The target is a 2'-5' RNA ligase from Bacillota, possibly one domain of the full protein, and the binder is a nanobody. The structures here are modelled, and every stated effect on binding is a computed estimate, not a laboratory measurement.

Target sequence: MRDKFLCVMAQFDKETEEKLGRIYKQLLEAGFVGNQTPNLPYHITLGTFELEKENELKELLKKVASNTSKIQVTFNHIGLFGMEVLFAAPSVSHELLNIQENFNSSYANDLTWAPHATIIIDKPEVIQKAIPIVAQNFSSFSGYIESISLYEFWPTRFIVEEKLIH

Starting nanobody, the first template: EVQLQASGGGLVQAGGSLRLSCAASGSVFDSYWMAWYRQSPGKERELVAKSLGDTTIYADSVKGRFTISNDAAKNTVDLQMNSLKPEDTAVYYCNAVQVRIGPGGEGLTDVWGQGTQVTVSS

Modelled complex:
Amino acid sequence: MRDKFLCVMAQFDKETEEKLGRIYKQLLEAGFVGNQTPNLPYHITLGTFELEKENELKELLKKVASNTSKIQVTFNHIGLFGMEVLFAAPSVSHELLNIQENFNSSYANDLTWAPHATIIIDKPEVIQKAIPIVAQNFSSFSGYIESISLYEFWPTRFIVEEKLIH
Amino acid sequence: EVQLQASGGGLVQAGGSLRLSCAASGSVFDSYWMAWYRQSPGKERELVAKSLGDTTIYADSVKGRFTISNDAAKNTVDLQMNSLKPEDTAVYYCNAVQVRIGPGGEGLTDVWGQGTQVTVSS
């Protein structure tokens, strides 16, 4: 039996979602589907936590969101975790680091966070073929984080979304 | 550890139907993509259908003819194959994929069952 956990996510405005979605659409049109978790928006994971933290995190999300303006992000490169995950990666800004710091209890030190927005997850032989499709068509773009949300895994359960200010 | 056992293959005439079953040794339906792949001689293994929860994805070549479903009582993932064609002849494999999520990134782990032969005669 797989242990359940909570995940705090930064989510984007609709235009940014669409830009990330267009990257994945190029893969879909070439026959690449992947194994991404269904029914999740594109996101940057801010932290993961044990289930006992749910009520604490609900209150923390409210507090953080009520004190944080929406954050501009620039996706200026693509990256890989091994040969299994292809993602778009943001430039790291003070604003991005500051919001993540609220959720840093999942890390022993700050050097373990790798901000990313997953495009496709698949087996190595598939990702190897997907890379040139994404890389040939990728160019830098900007967008906005407009909310933070809390989900439980597994199975996936939406818990709450808190909009950032402005 | 999850282990997979595929069964239900056989010989069938074109236009006929066949139901494949994949028995899992552990709980898979909440967190695993359960999939059927097939491989014809001289070709690469290709996705036929996969599911996770209420989400299903089919290869274009089988849409409308094949249905993937789960049976929680039997702990199986089934592939109902209707309107079979000679080009559906292949070894069919059951596969389970689990996505890993962690503070430093993401990844996957997968498991394969043994193949079961499907032969569609003209």

Both chains are numbered sequentially, so the nanobody's numbers don't follow an antibody scheme. The target's site mixes three kinds of surface. One is a loop, G34 to P38, offering backbone polar groups, the N35 side chain and a proline. Another is greasy and aromatic: F5, V85, I121, F153, W154 and P155. The third is charge, with acidic D3, E84 and D122 near basic R2, K123 and K129. In the starting model, the binder's W33, K50, L52, T55 and I57 cover the loop, while its long CDR3, roughly N95 to D110, reaches the greasy patch and several of the charges. Each trial below changes the current template, which is replaced only when a variant is predicted to bind better.

Trial 1. If you have time, could you check for me whether S to R at position 31 gives the target a stronger partner than the template? S31 is in CDR1 and packs against the target's W154.

Result: No, an equivalent one is predicted, and the template stays. R31 keeps W154 and adds a salt bridge to the target's D3, as opposite charges allow. Elsewhere, V99 loses its backbone hydrogen bond to R2, which may offset the gain.

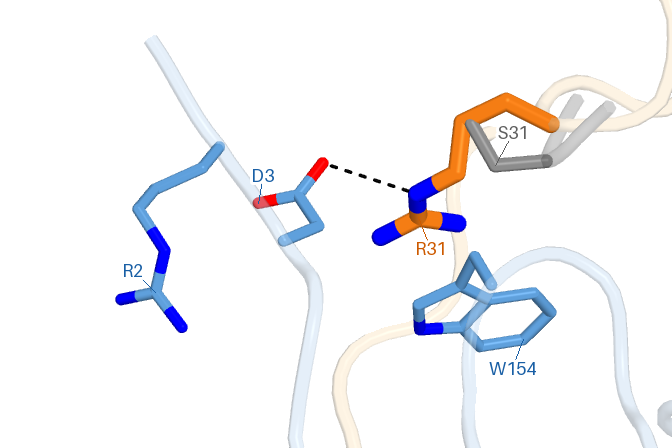
Close-up of S to R at position 31, with the old side chain in gray, the new one in orange and the target's R2, D3 and W154 in blue. In every panel, a dashed line is a polar contact in that particular model; only those that persist from model to model count as bonds in the text.

Trial 2. Is the pair K to A at position 50 and Q to E at position 98 deleterious to binding of the target? K50, in CDR2, hydrogen-bonds to the backbone of G34 and to N35. Q98, in CDR3, packs on R2.

Result: Yes, strongly deleterious by prediction; the template stays. E98 gains a salt bridge with R2, but A50 has no lasting contact and the whole pose shifts. Alanine can't replace lysine's hydrogen bonds, which probably hurts, though the trial doesn't separate the two mutations.

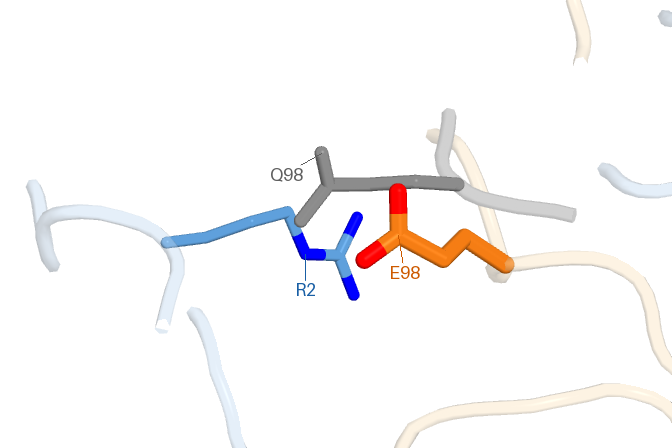
Close-up of Q to E at position 98, with the target's R2.

Trial 3. Would you be so kind as to tell me whether the G to H variant at position 104 binds the target more tightly or more loosely than the template does? G104 lies in CDR3 and only grazes F81, Y107, T112 and A114.

Result: Neither; it is modelled as binding about as well, and the template stays. H104 now packs on the target's L111. That one added contact seems to bring no clear benefit.

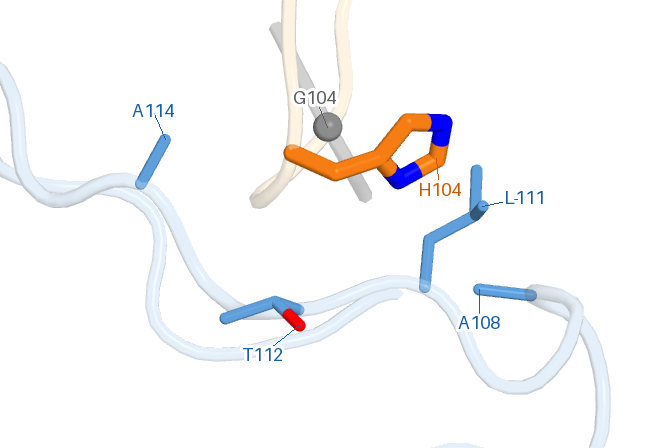
Close-up of G to H at position 104, with the target's A108, L111, T112 and A114.

Trial 4. I'm planning to introduce W to T at position 33 and G to K at position 107. What happens to binding? W33, in CDR1, hydrogen-bonds to the backbone of N35 and Q36 and packs on N35 and P38. G107, in CDR3, makes only light contact with E84, V85 and I121.

Result: Predicted binding decreases, and the template stays. T33 keeps only N35, and K107 merely brushes E84. The pose shifts, and E44 loses its salt bridge with K129. Threonine lacks tryptophan's broad aromatic surface, a likely part of the loss, but K107 may contribute too.

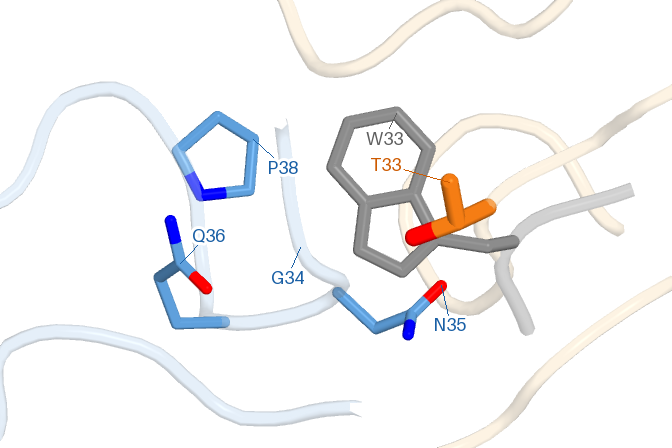
Close-up of W to T at position 33, with the target's G34, N35, Q36 and P38.

Trial 5. Would W to M at position 33 make the binder better? This is the same tryptophan, changed alone, with the same contacts to N35, Q36 and P38 at stake.

Result: Probably not; it looks much worse in the model, and the template stays. M33 still packs on N35 but loses P38 and the backbone hydrogen bonds. Methionine is greasy but neither aromatic nor able to donate a hydrogen bond from its side chain, which probably explains the damage.

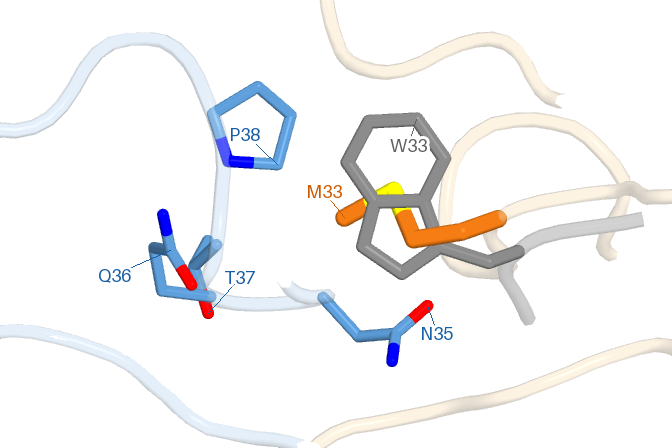
Close-up of W to M at position 33, with the target's N35, Q36, T37 and P38.

Trial 6. Could you check whether Q to R at position 98 with L to M at position 108 gives the target a stronger partner than the template? Q98 packs on R2. L108, also in CDR3, packs on E84, I121 and D122, and its backbone hydrogen-bonds to E84.

Result: Yes, a stronger partner is predicted, and both mutations are carried forward. R98 forms a salt bridge with D3, and M108 keeps its contacts while adding K123. Arginine's positive charge suits D3 better than it suits R2, a plausible source of the gain, but the two mutations aren't tested apart.

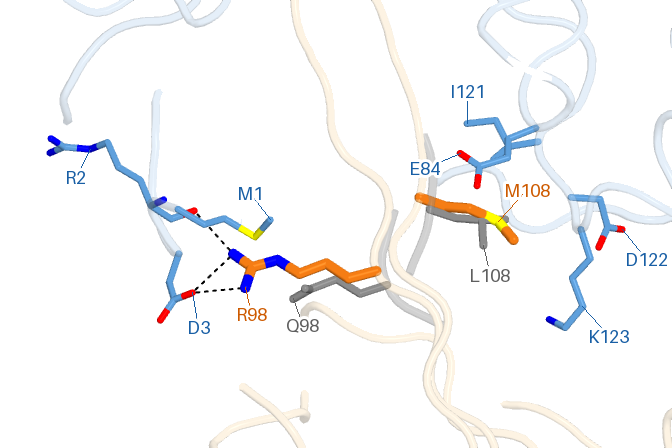
Close-up of Q to R at position 98 and L to M at position 108, with the target's M1, R2, D3, E84, I121, D122 and K123.

Trial 7. Is the pair S to R at position 31 and V to I at position 97 deleterious to binding of the target? S31 packs on W154, and V97, in CDR3, packs on N35.

Result: No; it is predicted to be advantageous, and both mutations join the template. R31 again pairs with D3 while holding W154, and I97 stays on N35, where V99 now packs as well. R31 alone made little difference in the earlier template, so isoleucine's slightly larger greasy side chain may help, or the two may work together.

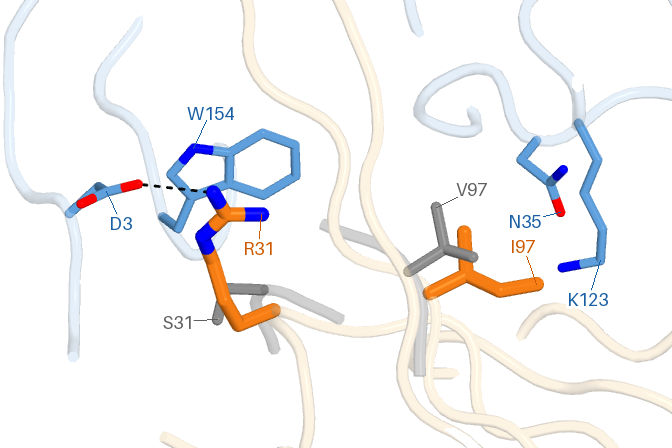
Close-up of S to R at position 31 and V to I at position 97, with the target's D3, N35, K123 and W154.

Trial 8. Does the I to Y variant at position 97 bind the target more tightly or more loosely than the template does? I97 packs on N35.

Result: Far more loosely, by prediction, so the template stays. Y97 still reaches N35, but V99 loses its own contact there and P103 loses T45. Tyrosine is much bulkier than isoleucine and may crowd its neighbors.

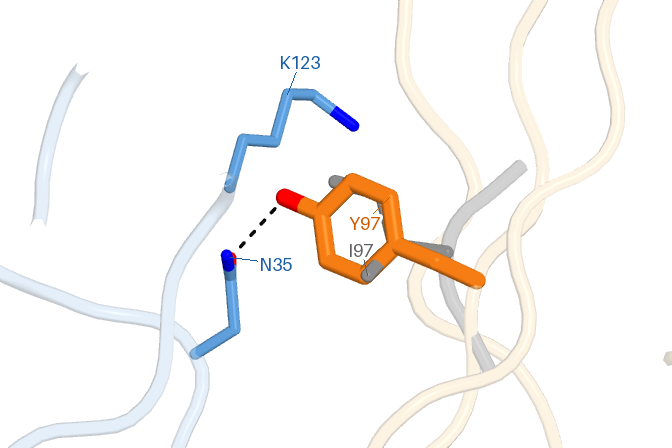
Close-up of I to Y at position 97, with the target's N35 and K123.

Trial 9. I'm planning to introduce I to T at position 97 and G to N at position 105. What happens to binding? I97 packs on N35, while G105, in CDR3, lightly touches F81, L111 and H116.

Result: Binding is expected to decrease, and the template stays. T97 keeps N35, but N105 finds no stable partner. The pose shifts, N95 loses its hydrogen bond to K123, and V99 loses N35 and I121. Threonine is less greasy than isoleucine, which may matter, but the fault can't be assigned to either mutation.

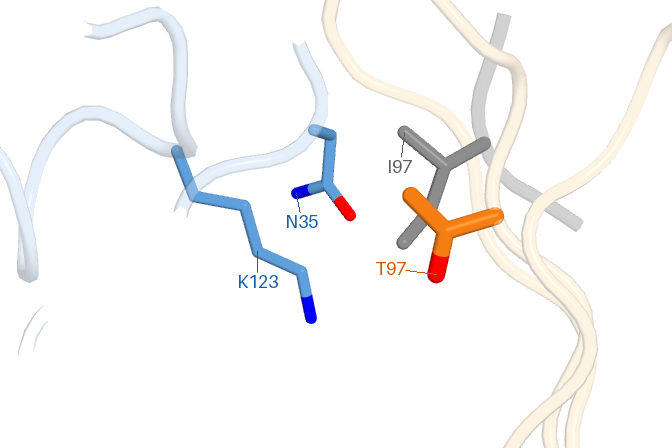
Close-up of I to T at position 97, with the target's N35 and K123.

Trial 10. Would L to V at position 52 make the binder better? L52 sits in CDR2 and packs on P38.

Result: Probably not; it looks worse in the prediction, and the template stays. V52 has no lasting contact with the target. Valine's side chain is shorter than leucine's, so it probably falls short of the proline.

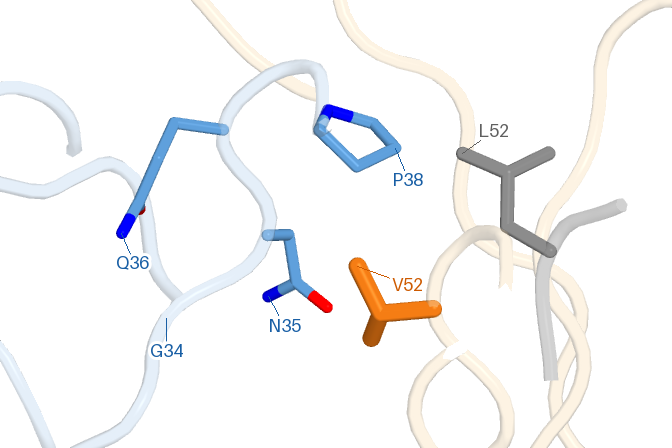
Close-up of L to V at position 52, with the target's G34, N35, Q36 and P38.

Trial 11. Could you check whether G to Q at position 104 with G to D at position 105 gives the target a stronger partner than the template? Both glycines make only glancing contact: G104 with F81, L111, T112, W113 and A114, and G105 with F81, L111 and H116.

Result: No, a weaker one is predicted, and the template stays. Q104 grazes M1 and D105 touches nothing steadily. The pose shifts, costing R98 its salt bridge with D3 and N95 its hydrogen bond to K123. Two larger polar side chains may not fit where glycines sat, though either could be responsible.

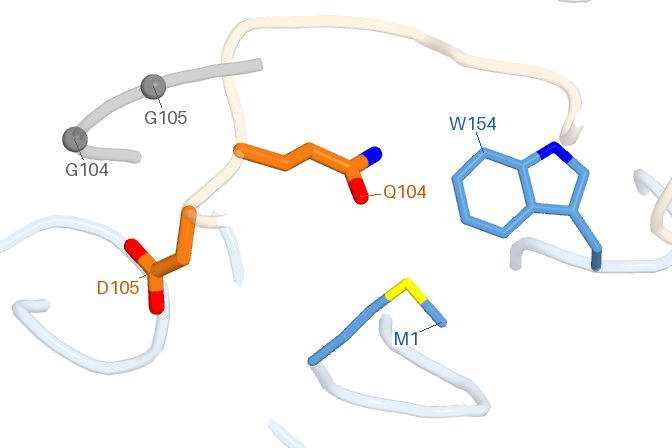
Close-up of G to Q at position 104 and G to D at position 105, with the old binder laid onto the new pose and the target's M1 and W154 shown.

Trial 12. Is the pair V to P at position 99 and M to L at position 108 deleterious to binding of the target? V99, in CDR3, packs on N35 and I121. M108 packs on E84, I121, D122 and K123, with a backbone hydrogen bond to E84.

Result: Yes, severely deleterious by prediction; the template stays. L108 keeps all of M108's contacts. P99 gives up N35 for W154, and N95 loses K123 while I101 loses F153. Proline's rigid ring may disturb the loop, making it the likelier culprit, but it isn't tested alone.

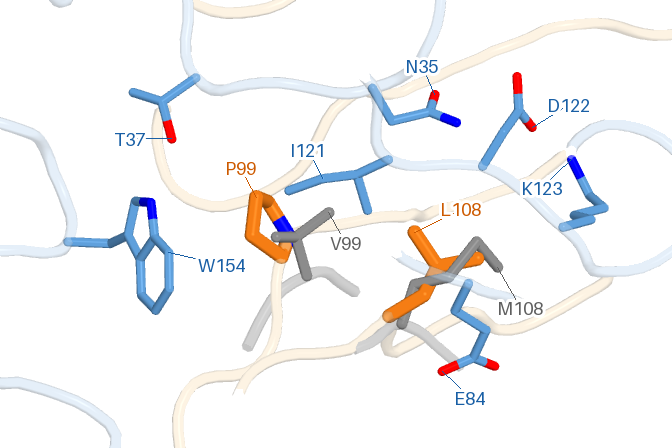
Close-up of V to P at position 99 and M to L at position 108, with the target's N35, T37, E84, I121, D122, K123 and W154.

Trial 13. Does the variant with R to S at position 31 and G to V at position 107 bind the target more tightly or more loosely than the template does? R31 pairs with D3 and packs on W154; G107 lightly touches E84, V85 and I121.

Result: Much more loosely, by prediction, so the template stays. S31 keeps W154 but, being uncharged, can't form the salt bridge, and R100 pairs with D3 instead. V107 has no stable contact, and P103 loses T45 and G47. Since gaining R31 alone mattered little in trial 1, the valine may carry much of the harm, but that remains unproven.

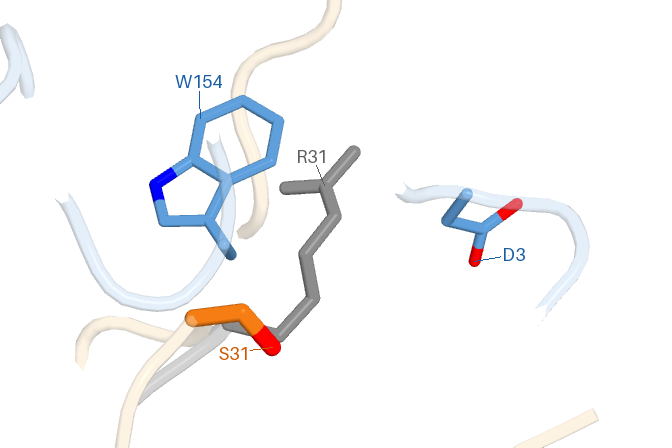
Close-up of R to S at position 31, with the target's D3 and W154.

Trial 14. I'm planning to introduce N to M at position 95 and E to P at position 106. What happens to binding? Both positions are in CDR3. N95 hydrogen-bonds to K123; E106 packs on V85 and H116 and hydrogen-bonds to H116 and T118.

Result: Predicted binding goes down, and the template stays. M95 has no steady contact, and P106 packs on F81 and V85 only. Neither new side chain can form hydrogen bonds like those lost, a probable cause, with the shares of the two mutations unknown.

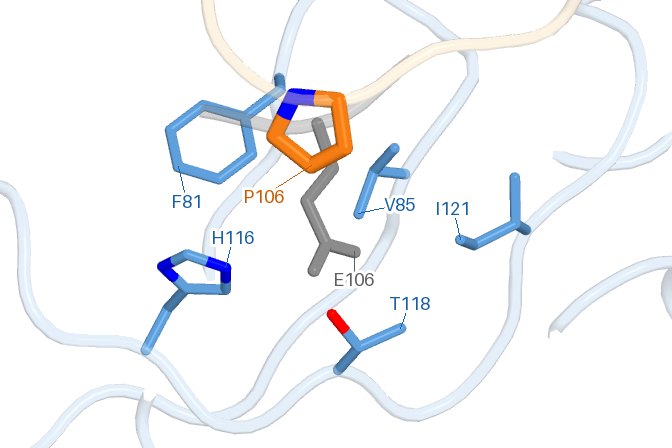
Close-up of E to P at position 106, with the target's F81, V85, H116, T118 and I121.

Trial 15. Would E to D at position 106 make the binder better? E106 has the same partners as before: V85, H116 and T118.

Result: Probably, yes; stronger binding is predicted, and the mutation is carried forward. D106 keeps the acid and every one of those contacts, while M108 loses its backbone hydrogen bond to E84. The contacts therefore don't explain the gain. Aspartate is one carbon shorter and may simply fit better, but that is a guess.

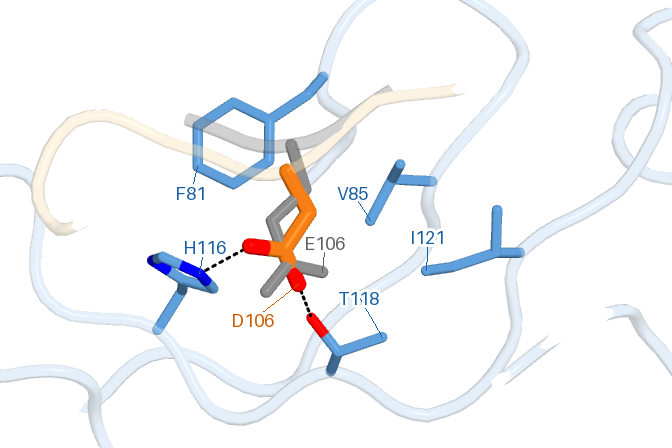
Close-up of E to D at position 106, with the target's F81, V85, H116, T118 and I121.

Trial 16. Could you check whether G to L at position 105 with D to Y at position 106 gives the target a stronger partner than the template? G105 grazes F81 and H116. D106 packs on V85 and H116 and hydrogen-bonds to H116 and T118.

Result: No, a far weaker one is predicted, and the template stays. Y106 packs on F81 and V85 and keeps a hydrogen bond to H116, but loses T118. L105 gains no firm contact, and the E44 salt bridge with K129 disappears. Two much bulkier side chains side by side may strain the fit; which matters more is unclear.

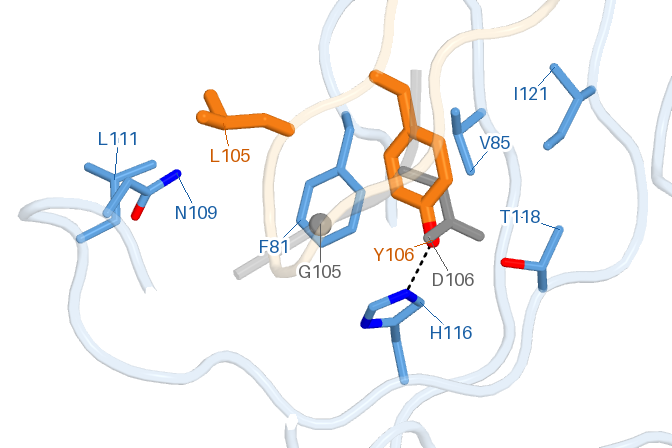
Close-up of G to L at position 105 and D to Y at position 106, with the target's F81, V85, N109, L111, H116, T118 and I121.

Trial 17. Is the pair W to I at position 33 and G to K at position 102 deleterious to binding of the target? W33 hydrogen-bonds to the backbone of N35 and packs on N35 and P38. G102, in CDR3, skims T45, T48 and H116.

Result: Yes, markedly deleterious by prediction; the template stays. I33 keeps N35 but loses P38 and the hydrogen bond, and K102 makes no lasting contact. Isoleucine has no side-chain hydrogen-bonding group, which fits the loss, though K102 may add to it.

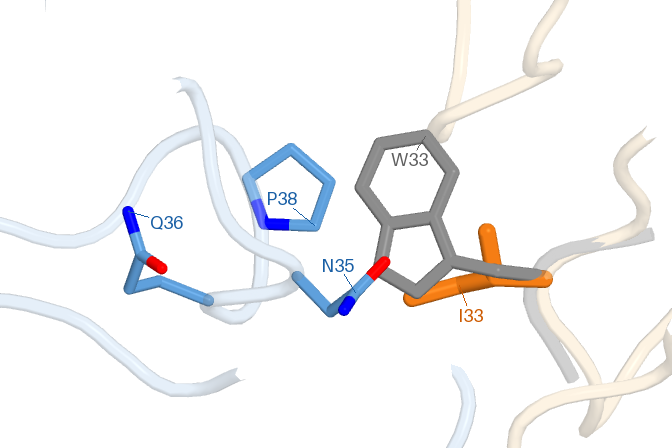
Close-up of W to I at position 33, with the target's N35, Q36 and P38.

Trial 18. Does the variant with L to I at position 52 and T to K at position 55 bind the target more tightly or more loosely than the template does? Both residues are in CDR2, and both pack on P38.

Result: More loosely, unfortunately, by prediction, and the template stays. I52 remains on P38, but K55 has no steady contact, and D30 loses P155. A long, charged lysine is a poor match for a proline, so K55 may be the weaker half, though the pair isn't separated.

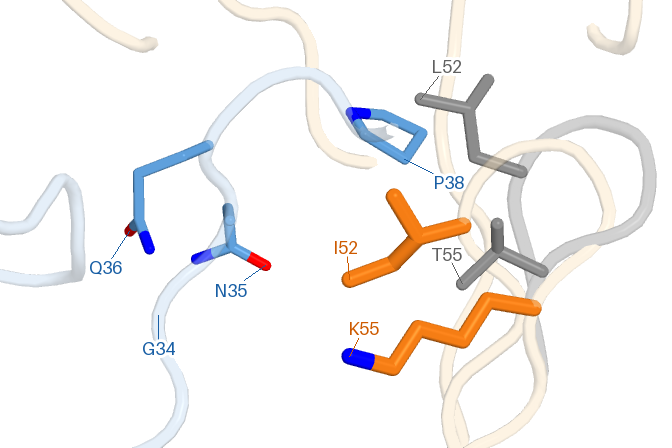
Close-up of L to I at position 52 and T to K at position 55, with the target's G34, N35, Q36 and P38.

The best design overall is therefore the template from trial 15. It carries R31, I97, R98, D106 and M108, and is predicted to bind far better than the starting nanobody.

Final sequence: EVQLQASGGGLVQAGGSLRLSCAASGSVFDRYWMAWYRQSPGKERELVAKSLGDTTIYADSVKGRFTISNDAAKNTVDLQMNSLKPEDTAVYYCNAIRVRIGPGGDGMTDVWGQGTQVTVSS

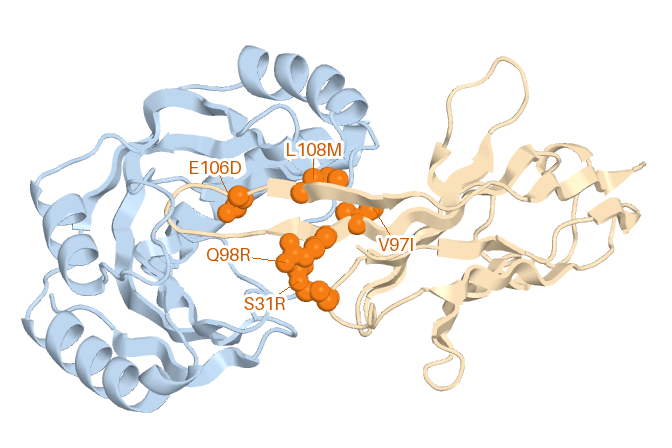
The whole final complex, with the target in pale blue, the binder in pale orange and the side chains that differ from the start as orange spheres.

What does this target want from a binder? The predictions favor a tryptophan at position 33, over the target's N35 and P38: methionine alone is far worse, and threonine and isoleucine also lose in pairs. They favor leucine at 52 to cover P38, with valine too short. K50 probably matters for its hydrogen bonds to G34 and N35, though its only replacement came with another mutation.

In CDR3, position 97 appears to want a medium-sized greasy side chain against N35; tyrosine is clearly disfavored, and threonine loses in a pair. Position 106 wants a short acid facing H116 and T118, with aspartate predicted better than glutamate. Arginines at 31 and 98 suit acidic D3, but R31 alone is neutral and R98 was tested only alongside M108, so their separate value is uncertain.

The changes to avoid are mostly those that disturb the CDR3 loop. No replacement of glycine 102, 104, 105 or 107 improves the prediction: histidine at 104 is neutral, and the rest lose in pairs. Proline at 99 is also suspect. Across the trials, a new contact often fails to help when the pose shifts or established contacts are lost, so the predictions favor small changes that leave the existing interface in place.